Interviewer: The target is stringent starvation protein B from Hydrogenimonas: MIVKLVNSPDFRDMMQAHLKDMIAFLLDEGLAFGLLCNIEHVDFDPPLPSELYEQLPSVTLFMIAGYTFESFELSERKIYFEAGFGPQNFGSVVSMPILAVLQVIVEETPLLINMALPQETEEIQKEKPGEKSSMEAFLSNPENRKFIKKS

The starting binder is an antibody Fv: VH: QVQLVESGGGVVQPGRSLRLSCAASGFTFSPLRMHWVRQAPGKGLEWVAVMTYDGDRKDYVDSVKGRFTISRDNSKNTLYLQMNRLRAEDTAVYYCARIPRASKYNTDPESYSEREVWGQGTTVTVSS VL: DIQMTQSPSSLSASVGDRVTITCRASQGKIYNFGWYQQKPGKAPKRLIYAASNLLSGVPSRFSGSGSGTEFTLTISSVQPEDFVTYYCLQSSSSSVTFGGGTKVEIK

The two are predicted to dock like this:
């Protein structure tokens, strides 16, 4: 019963709306927050080096504070933000469906818990993080513009 | 070295169309949310439009709704503003900008300055 | 939709004067609030973010204050280079709005 409920389109739509409203509220208040995410649905552009990616738990907490907060973008269905990883501060754009967020956390307290799963294969083709987005991140460095190949 | 460069401005008659471009360069990452802002001669700044990276959200100031269309080509790192049915009131310098959010907890002003970027503007004149 | 009422629209001052510029939001509690300076022929340049935080390189004579719906930019002792135009800005998840601007002129 619960599996059928949390997979229903109506439940997904309701949870997506709640997540979007909660995140927008925190953004507008200027308050830092945490996003506990299923890493399986999270994309990195450029991709993380294998050694950094392998260190990420399957359920990863992203702290949305500082410049990551300043970069944060909430579209109708997706989340984007800039973050640095590892001791060398490897920079990447993190993206995910809104429904990939499992919890919205403020000061160690979950304010919203999402039991719905992202829908990525039946109605909306999952955007691959690599080709356009990696190319655009690659091309944002002027030295890389010489290697443009139109996709 | 981060830069936004607008182009496509010019002098046109009322009722005609123009397409503005904003080329982004020098960013570590592709700019995410992008804005168009205009300034009529001797007047203040007016926000015109915004677009998210994926184009899933676009918003416009009421005076241009139905006439202007914001778009982007992320493979070219370029933002566009298609301006149709131009009016004399659309005469302005048009800027593209990346305007980051302000965090309550970010106390590093140098980091913020590095992330906010404005182009130099391109002039659109609509006259008969 | 949030309206920003900036006042005054212009003012005259002598070098060394204290200058005060105010913005008032029509509704809501504004957190993402900033002040910009614009020199003739140039793009706007931010002076203040999050209502009161000076950007690096901005002279200490500039200060910002306020919260909620009312915000103030103060120039404690105006200098010759400060006789330009100033704008406030609010930014939220729903909207971005500039104030009408304040031209600071030499008396």
């Amino acid at each position: 019963m619960i599996v059928k409920l949390v997979n229903s389109p109506d439940f997904r739509d309701m949870m997506q709306a709640h997540l979007k409203d909660m995140i927008a509220f925190l953004l507008d208040e200027g308050l830092a927050f945490g996003l506990l995410c299923n890493i399986e649905h999270v994309d990195f552009d450029p991709p993380l080096p294998s050694e950094l990616y392998e260190q990420l738990p399957s359920v990863t907490l992203f702290m949305i504070a500082g410049y990551t907060f300043e970069s944060f973008e909430l579209s109708e269905r997706k989340i984007y933000f800039e973050a640095g990883f590892g001791p060398q501060n490897f920079g990447s754009v993190v993206s995910m469906p809104i429904l990939a967020v499992l919890q919205v956390i403020v000061e160690e307290t979950p304010l919203l818990i999402n039991m719905a799963l992202p829908q990525e294969t039946e109605e909306i083709q999952k955007e691959k993080p690599g080709e356009k987005s990696s190319m655009e991140a690659f091309l944002s460095n002027p030295e890389n513009r010489k290697f443009i190949k139109k996709s | 070295q981060v830069q936004l460069v607008e182009s496509g401005g010019g002098v046109v008659q009322p009722g005609r169309s123009l397409r503005l471009s904003c080329a982004a360069s020098g960013f570590t990452f592709s700019p995410l949310r992008m804005h168009w802002v205009r300034q009529a001669p001797g007047k203040g700044l007016e926000w015109v439009a915004v677009m998210t990276y994926d184009g899933d959200r676009k918003d416009y100031v009421d005076s241009v709704k139905g006439r202007f269309t914001i778009s982007r080509d992320n493979s070219k790192n370029t933002l566009y503003l298609q301006m149709n049915r131009l009016r004399a009131e659309d005469t302005a310098v048009y800027y593209c900008a990346r305007i980051p959010r302000a965090s309550k907890y970010n106390t590093d002003p140098e980091s913020y300055s590095e992330r906010e970027v404005w182009g130099q503007g391109t002039t659109v004149t609509v006259s008969s | 939709d949030i309206q920003m009422t900036q006042s005054p629209s212009s003012l005259s001052a002598s070098v060394g004067d204290r200058v005060t510029i105010t913005c008032r939001a029509s509704q809501g509690k504004i957190y993402n609030f900033g002040w910009y300076q614009q020199k003739p022929g140039k793009a706007p340049k931010r002076l203040i973010y999050a209502a009161s935080n000076l950007l690096s390189g901005v002279p200490s004579r500039f200060s910002g204050s306020g919260s909620g719906t009312e915000f103030t930019l103060t120039i404690s002792s105006v200098q010759p280079e400060d006789f330009v135009t100033y704008y406030c800005l609010q930014s939220s998840s729903s909207s971005v709005t500039f104030g009408g601007g304040t031209k600071v002129e030499i008396k």

Where does it sit?

Designer: On a surface mixing acidic residues, including Asp28, Glu70, Glu73 and Glu82, with the rings of Tyr67, Phe69 and Tyr80. All structures and outcomes here are computed predictions, not measurements. Binder residues are marked HC or LC for heavy or light chain, numbered sequentially along each; unmarked residues are the target's. Each step starts from the incumbent, the best design so far.

Interviewer: What happens with HC Asp56→Asn and LC Ser92→Asp?

Designer: The aspartate forms a salt bridge with Arg77 and hydrogen-bonds to the Glu76 and Arg77 backbones; the serine grazes Asp28. The pair scores far below the incumbent, with no reliable placement on the target. Losing the bridge or bringing acid near Asp28 could be responsible.

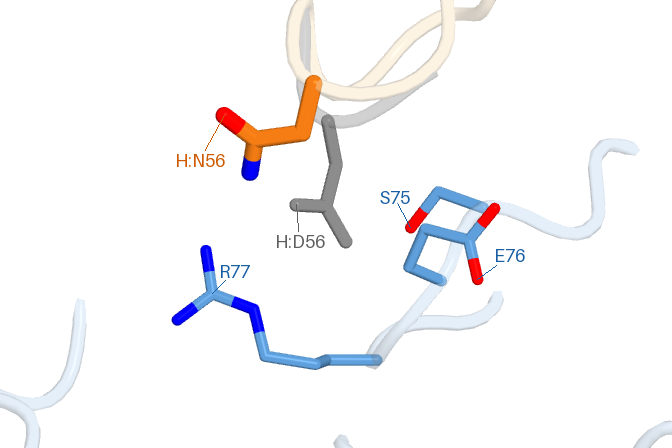
HC Asp56→Asn on the earlier pose, old side chain gray, new orange, and target Ser75, Glu76 and Arg77 blue. In every panel, a dashed line is a polar contact in that particular model; some don't hold up in repeat predictions, and the text doesn't count them.

Interviewer: And HC Asp56→Arg with HC Pro100→Arg?

Designer: The aspartate pairs with Arg77, and the proline rests against Glu70. This scores far below the incumbent, its docking uncertain. Arginine might repel Arg77, or removing proline might loosen CDR-H3.

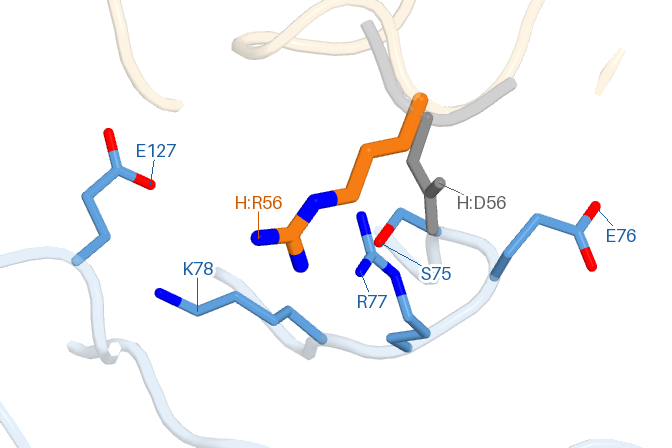
HC Asp56→Arg on the earlier pose, near Glu76, Arg77 and Lys78.

Interviewer: What about HC Tyr53→Arg?

Designer: This CDR-H2 tyrosine lies against Tyr80, its backbone hydrogen-bonded to Glu73. The variant scores about level, so the incumbent stays. Arginine keeps that bond and trades ring packing for a salt bridge to Asp45, apparently an even exchange.

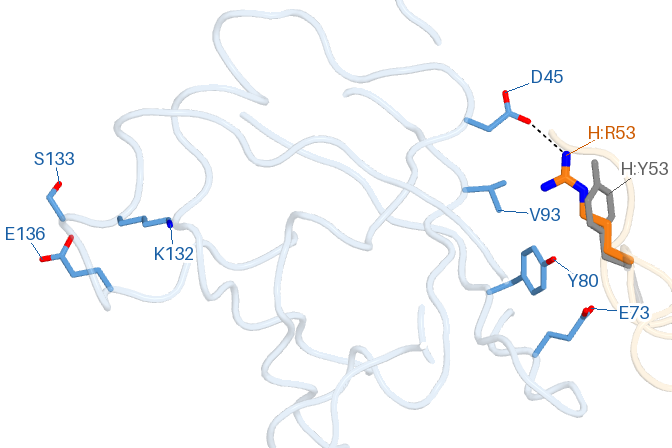
HC Tyr53→Arg with Asp45, Glu73 and Tyr80.

Interviewer: HC Thr52→Lys plus HC Arg115→Lys?

Designer: The threonine touches Glu73 and Ser75; the arginine meets Tyr67 and pairs with Glu70. Together they score far below the incumbent. No dependable pose emerges; lysine may crowd the threonine's space or poorly mimic arginine's flat tip.

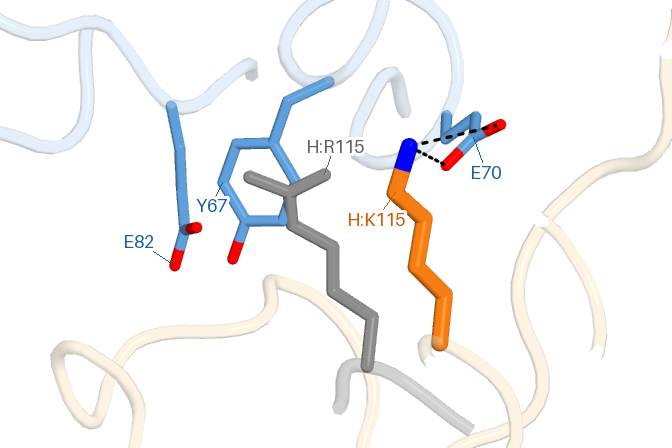
HC Arg115→Lys with Tyr67, Glu70 and Glu82.

Interviewer: How does HC Arg98→Asn fare?

Designer: This arginine, at the base of CDR-H3, forms a salt bridge with Glu82. Asparagine scores far below it and leaves the docking unresolved. A short, neutral side chain probably lacks the reach and charge needed here.

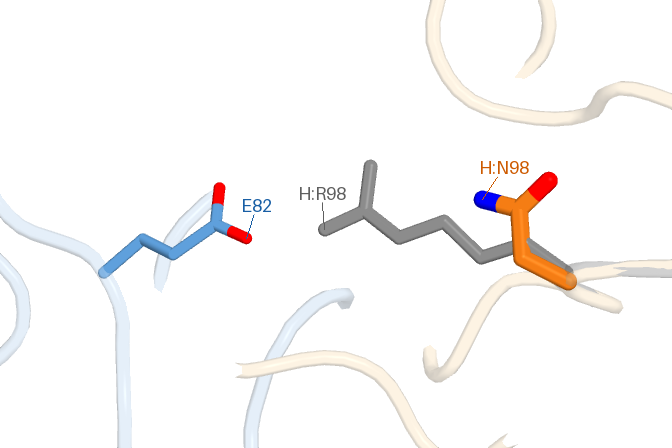
HC Arg98→Asn on the earlier pose, beside Glu82.

Interviewer: And HC Phe29→Ser with LC Ser93→Gln?

Designer: The phenylalanine covers Glu82 and Gly91 through Val93; LC Ser93 hydrogen-bonds to Asp28. The pair scores above the incumbent and replaces it. The pose shifts: HC Ser29 only brushes the strands, while the glutamine reaches Ala24 and the Leu74 backbone. HC Asp54 also loses its like-charge encounter with Glu73. Added reach and eased repulsion may help, but neither mutation is isolated.

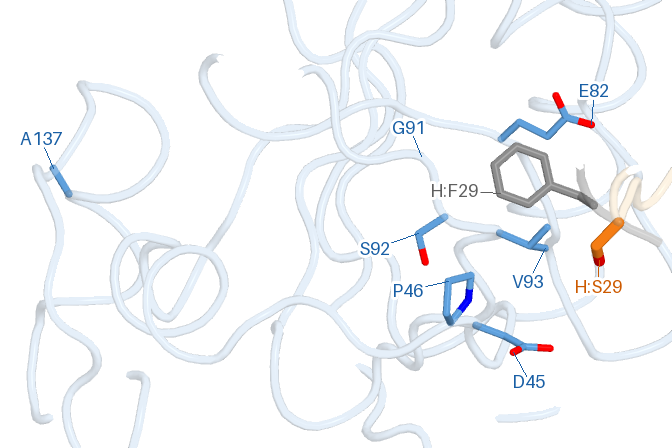
HC Phe29→Ser with Glu82, Gly91, Ser92 and Val93.

Interviewer: What about LC Asn32→Tyr?

Designer: This CDR-L1 asparagine has no lasting target contact. The mutation scores below the incumbent. Tyrosine finds no steady partner either, and LC Gln93 loses its Leu74 bond, suggesting an indirect disturbance.

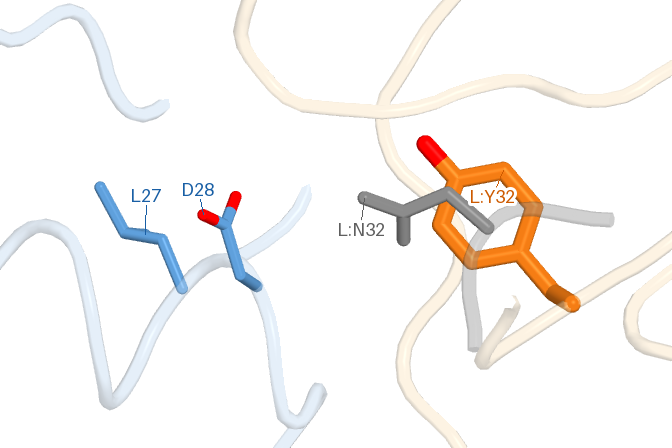
LC Asn32→Tyr with Leu27 and Asp28.

Interviewer: HC Ser30→Tyr together with HC Arg33→Tyr?

Designer: In CDR-H1, the serine hydrogen-bonds to Glu82, while the arginine pairs with Glu73 and bonds to the Leu74 backbone. This step scores far below the incumbent, without a trustworthy pose. Bulky, uncharged rings may be unable to reproduce those polar links.

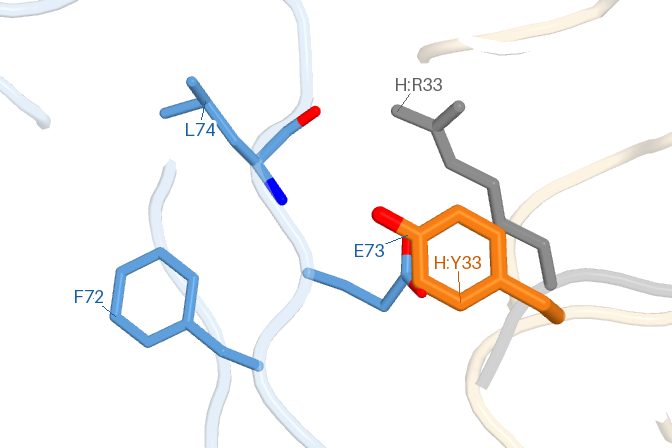
HC Arg33→Tyr on the earlier pose, beside Phe72, Glu73 and Leu74.

Interviewer: And HC Asn106→Ser with HC Arg115→Tyr?

Designer: The asparagine skims Gly66; the arginine touches Tyr67 and now pairs with Glu82. Scoring above the incumbent, the pair is carried forward. In a shifted pose, tyrosine lies across Tyr67, Glu70 and Ser71, and serine grazes Gly30. HC Arg33 gains bonds to the Glu70 and Phe72 backbones, and HC Arg98 to Tyr67. These gains may outweigh CDR-H3 contacts lost at Gly30 and Phe69, though the credit cannot be divided.

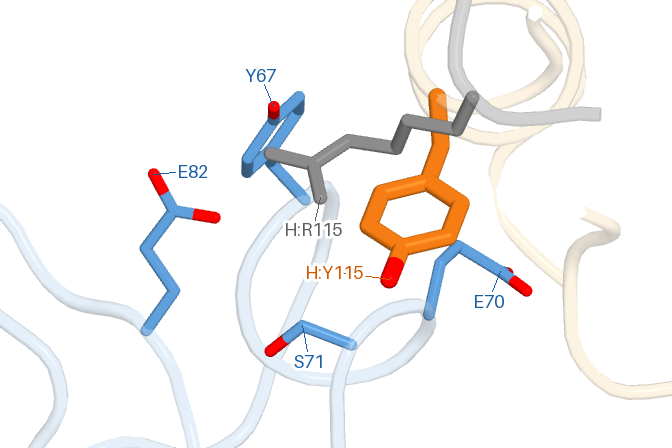
HC Arg115→Tyr with Tyr67, Glu70, Ser71 and Glu82.

Interviewer: How does HC Ile99→Leu fare?

Designer: This CDR-H3 isoleucine makes no consistent target contact. Leucine scores above it and is kept. It makes none either, although LC Gln93 gains a hydrogen bond to Asp28. Local contacts do not explain the result.

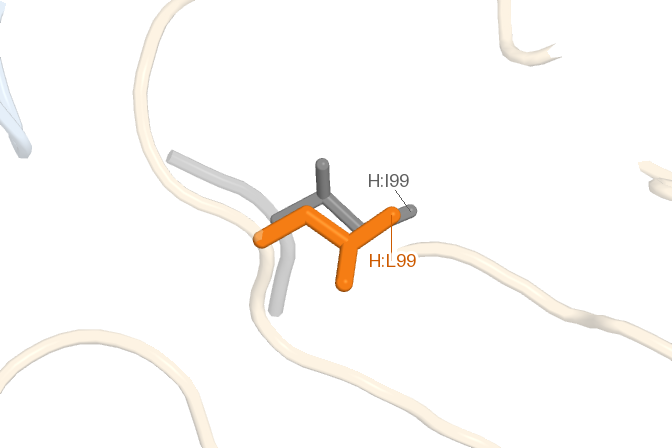
HC Ile99→Leu, with no target residue near enough to draw.

Interviewer: What about HC Tyr115→His?

Designer: The tyrosine contacts Tyr67, Glu70 and Ser71. Histidine scores below it. Those partners remain, but bonds from HC Arg33 to the Glu70 backbone and LC Gln93 to Asp28 disappear. The smaller ring may seat the binder less well.

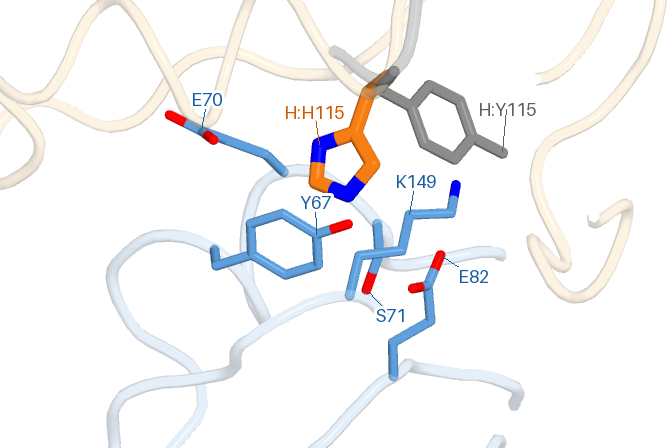
HC Tyr115→His near Tyr67, Glu70 and Ser71, with the old binder overlaid on the new pose.

Interviewer: HC Leu32→Tyr plus HC Asp54→Gly?

Designer: The leucine nestles among Ser71, Glu73, Tyr80, Phe81, Glu82 and Val93; the aspartate hydrogen-bonds to Tyr80. The result scores far below the incumbent and cannot be placed reliably. Tyrosine may overfill that niche, while glycine has no side chain to offer Tyr80.

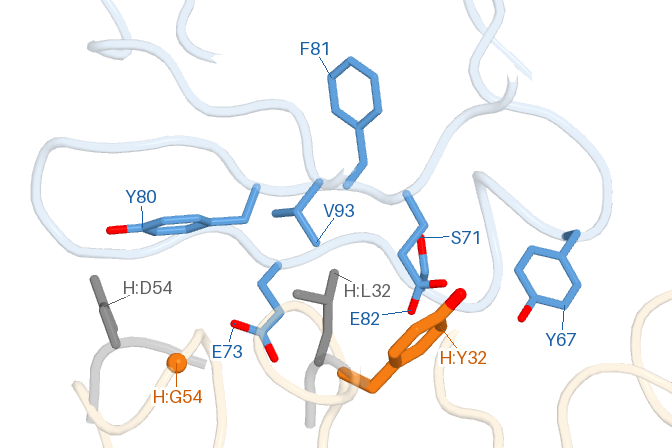
HC Leu32→Tyr and HC Asp54→Gly on the earlier pose, near Glu73, Tyr80 and Val93.

Interviewer: And HC Tyr115→Arg with LC Gln93→Tyr?

Designer: The tyrosine leans on the Tyr67 helix, and the glutamine bonds to Asp28. This scores far below the incumbent, with no convincing pose. Earlier designs accommodate HC Arg115, so the light-chain ring is suspect, but arginine may no longer suit the shifted interface.

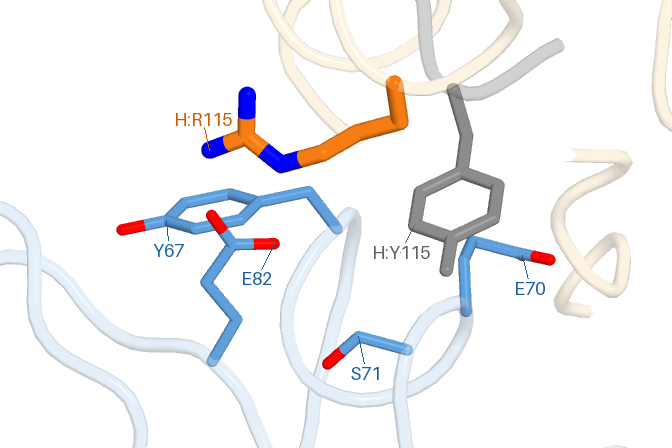
HC Tyr115→Arg with Tyr67, Glu70, Ser71 and Glu82.

Interviewer: What about HC Leu32→Tyr with HC Tyr115→Gln?

Designer: The leucine fills its niche beside Tyr80; the tyrosine covers Tyr67, Glu70 and Ser71. The combination scores far below the incumbent, its placement doubtful. Crowding at HC position 32 would fit both steps that put tyrosine there, though each includes another mutation.

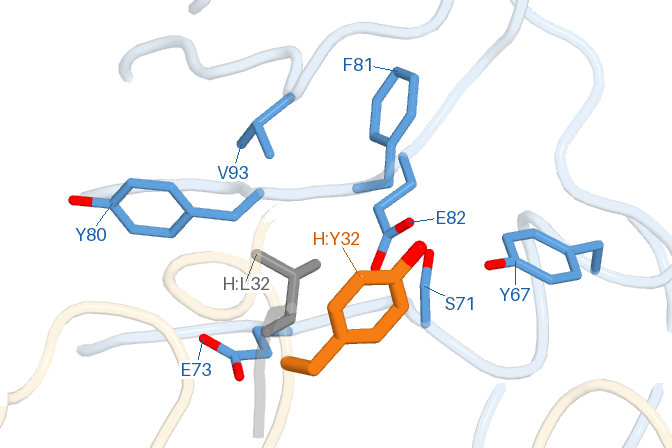
HC Leu32→Tyr on the earlier pose, among Ser71, Tyr80, Phe81 and Val93.

Interviewer: How does HC Lys104→Pro fare?

Designer: This CDR-H3 lysine now pairs with Glu29 and shares a backbone hydrogen bond with Asp28. Proline scores far below it. The binder docks differently, with proline against Phe62, Ala83 and Phe85. Lacking both the charge and a backbone NH, proline probably cannot sustain the earlier arrangement.

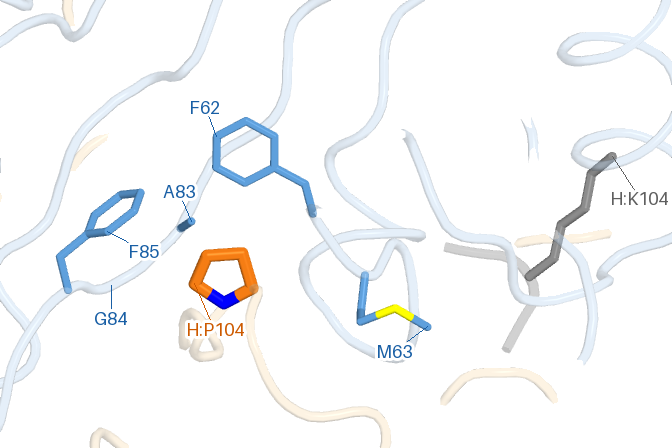
HC Lys104→Pro near Phe62, Met63 and Phe85, with the old binder overlaid on the new pose.

Interviewer: And HC Tyr105→His?

Designer: The tyrosine rests on Glu29. Histidine scores above it and joins the incumbent. Its backbone hydrogen-bonds to that of Glu29, and HC Thr28 gains a bond to the Gly91 backbone. A smaller ring may let the loop settle closer.

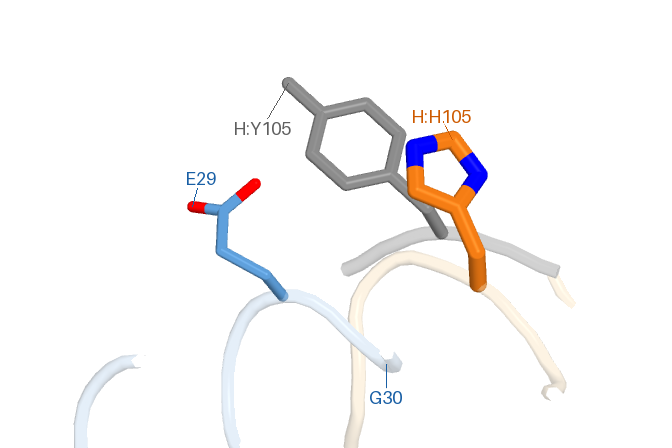
HC Tyr105→His with Glu29 and Gly30.

Interviewer: Which design is best overall?

Designer: The one carrying HC Phe29→Ser, HC Ile99→Leu, HC Tyr105→His, HC Asn106→Ser, HC Arg115→Tyr and LC Ser93→Gln. It scores far above the start, with a confidently predicted interface. Its sequence is: VH: QVQLVESGGGVVQPGRSLRLSCAASGFTSSPLRMHWVRQAPGKGLEWVAVMTYDGDRKDYVDSVKGRFTISRDNSKNTLYLQMNRLRAEDTAVYYCARLPRASKHSTDPESYSEYEVWGQGTTVTVSS VL: DIQMTQSPSSLSASVGDRVTITCRASQGKIYNFGWYQQKPGKAPKRLIYAASNLLSGVPSRFSGSGSGTEFTLTISSVQPEDFVTYYCLQSSQSSVTFGGGTKVEIK

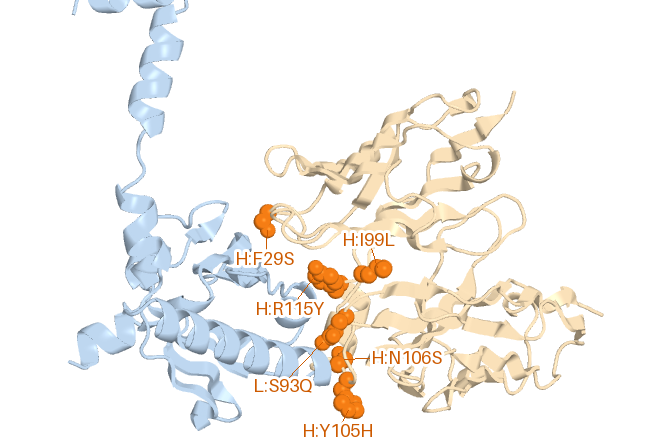
The final complex, target pale blue and binder pale orange, with changed side chains as orange spheres.

Interviewer: What does this target want from a binder?

Designer: The predictions favor long, positive hydrogen-bond donors on this acidic surface: HC Arg33 and HC Arg101 reach the backbone around Phe72, HC Arg98 reaches Tyr67, and HC Lys104 pairs with Glu29. Acids have a place too, with HC Asp54 bonding to Tyr80 and HC Asp56 to the Glu76 backbone.

For packing, they favor leucine at HC 32 and tyrosine over histidine at HC 115, whereas HC 105 prefers histidine and HC 53 accepts tyrosine or arginine. They also favor leucine over isoleucine at HC 99, and small HC Ser29 combined with LC Gln93, which bonds to Asp28.

They disfavor asparagine at HC 98, proline at HC 104 and tyrosine at LC 32. Less certainly, since these mutations come paired with others, they argue against replacing HC Asp56 or putting tyrosine at HC 32, HC 33 or LC 93.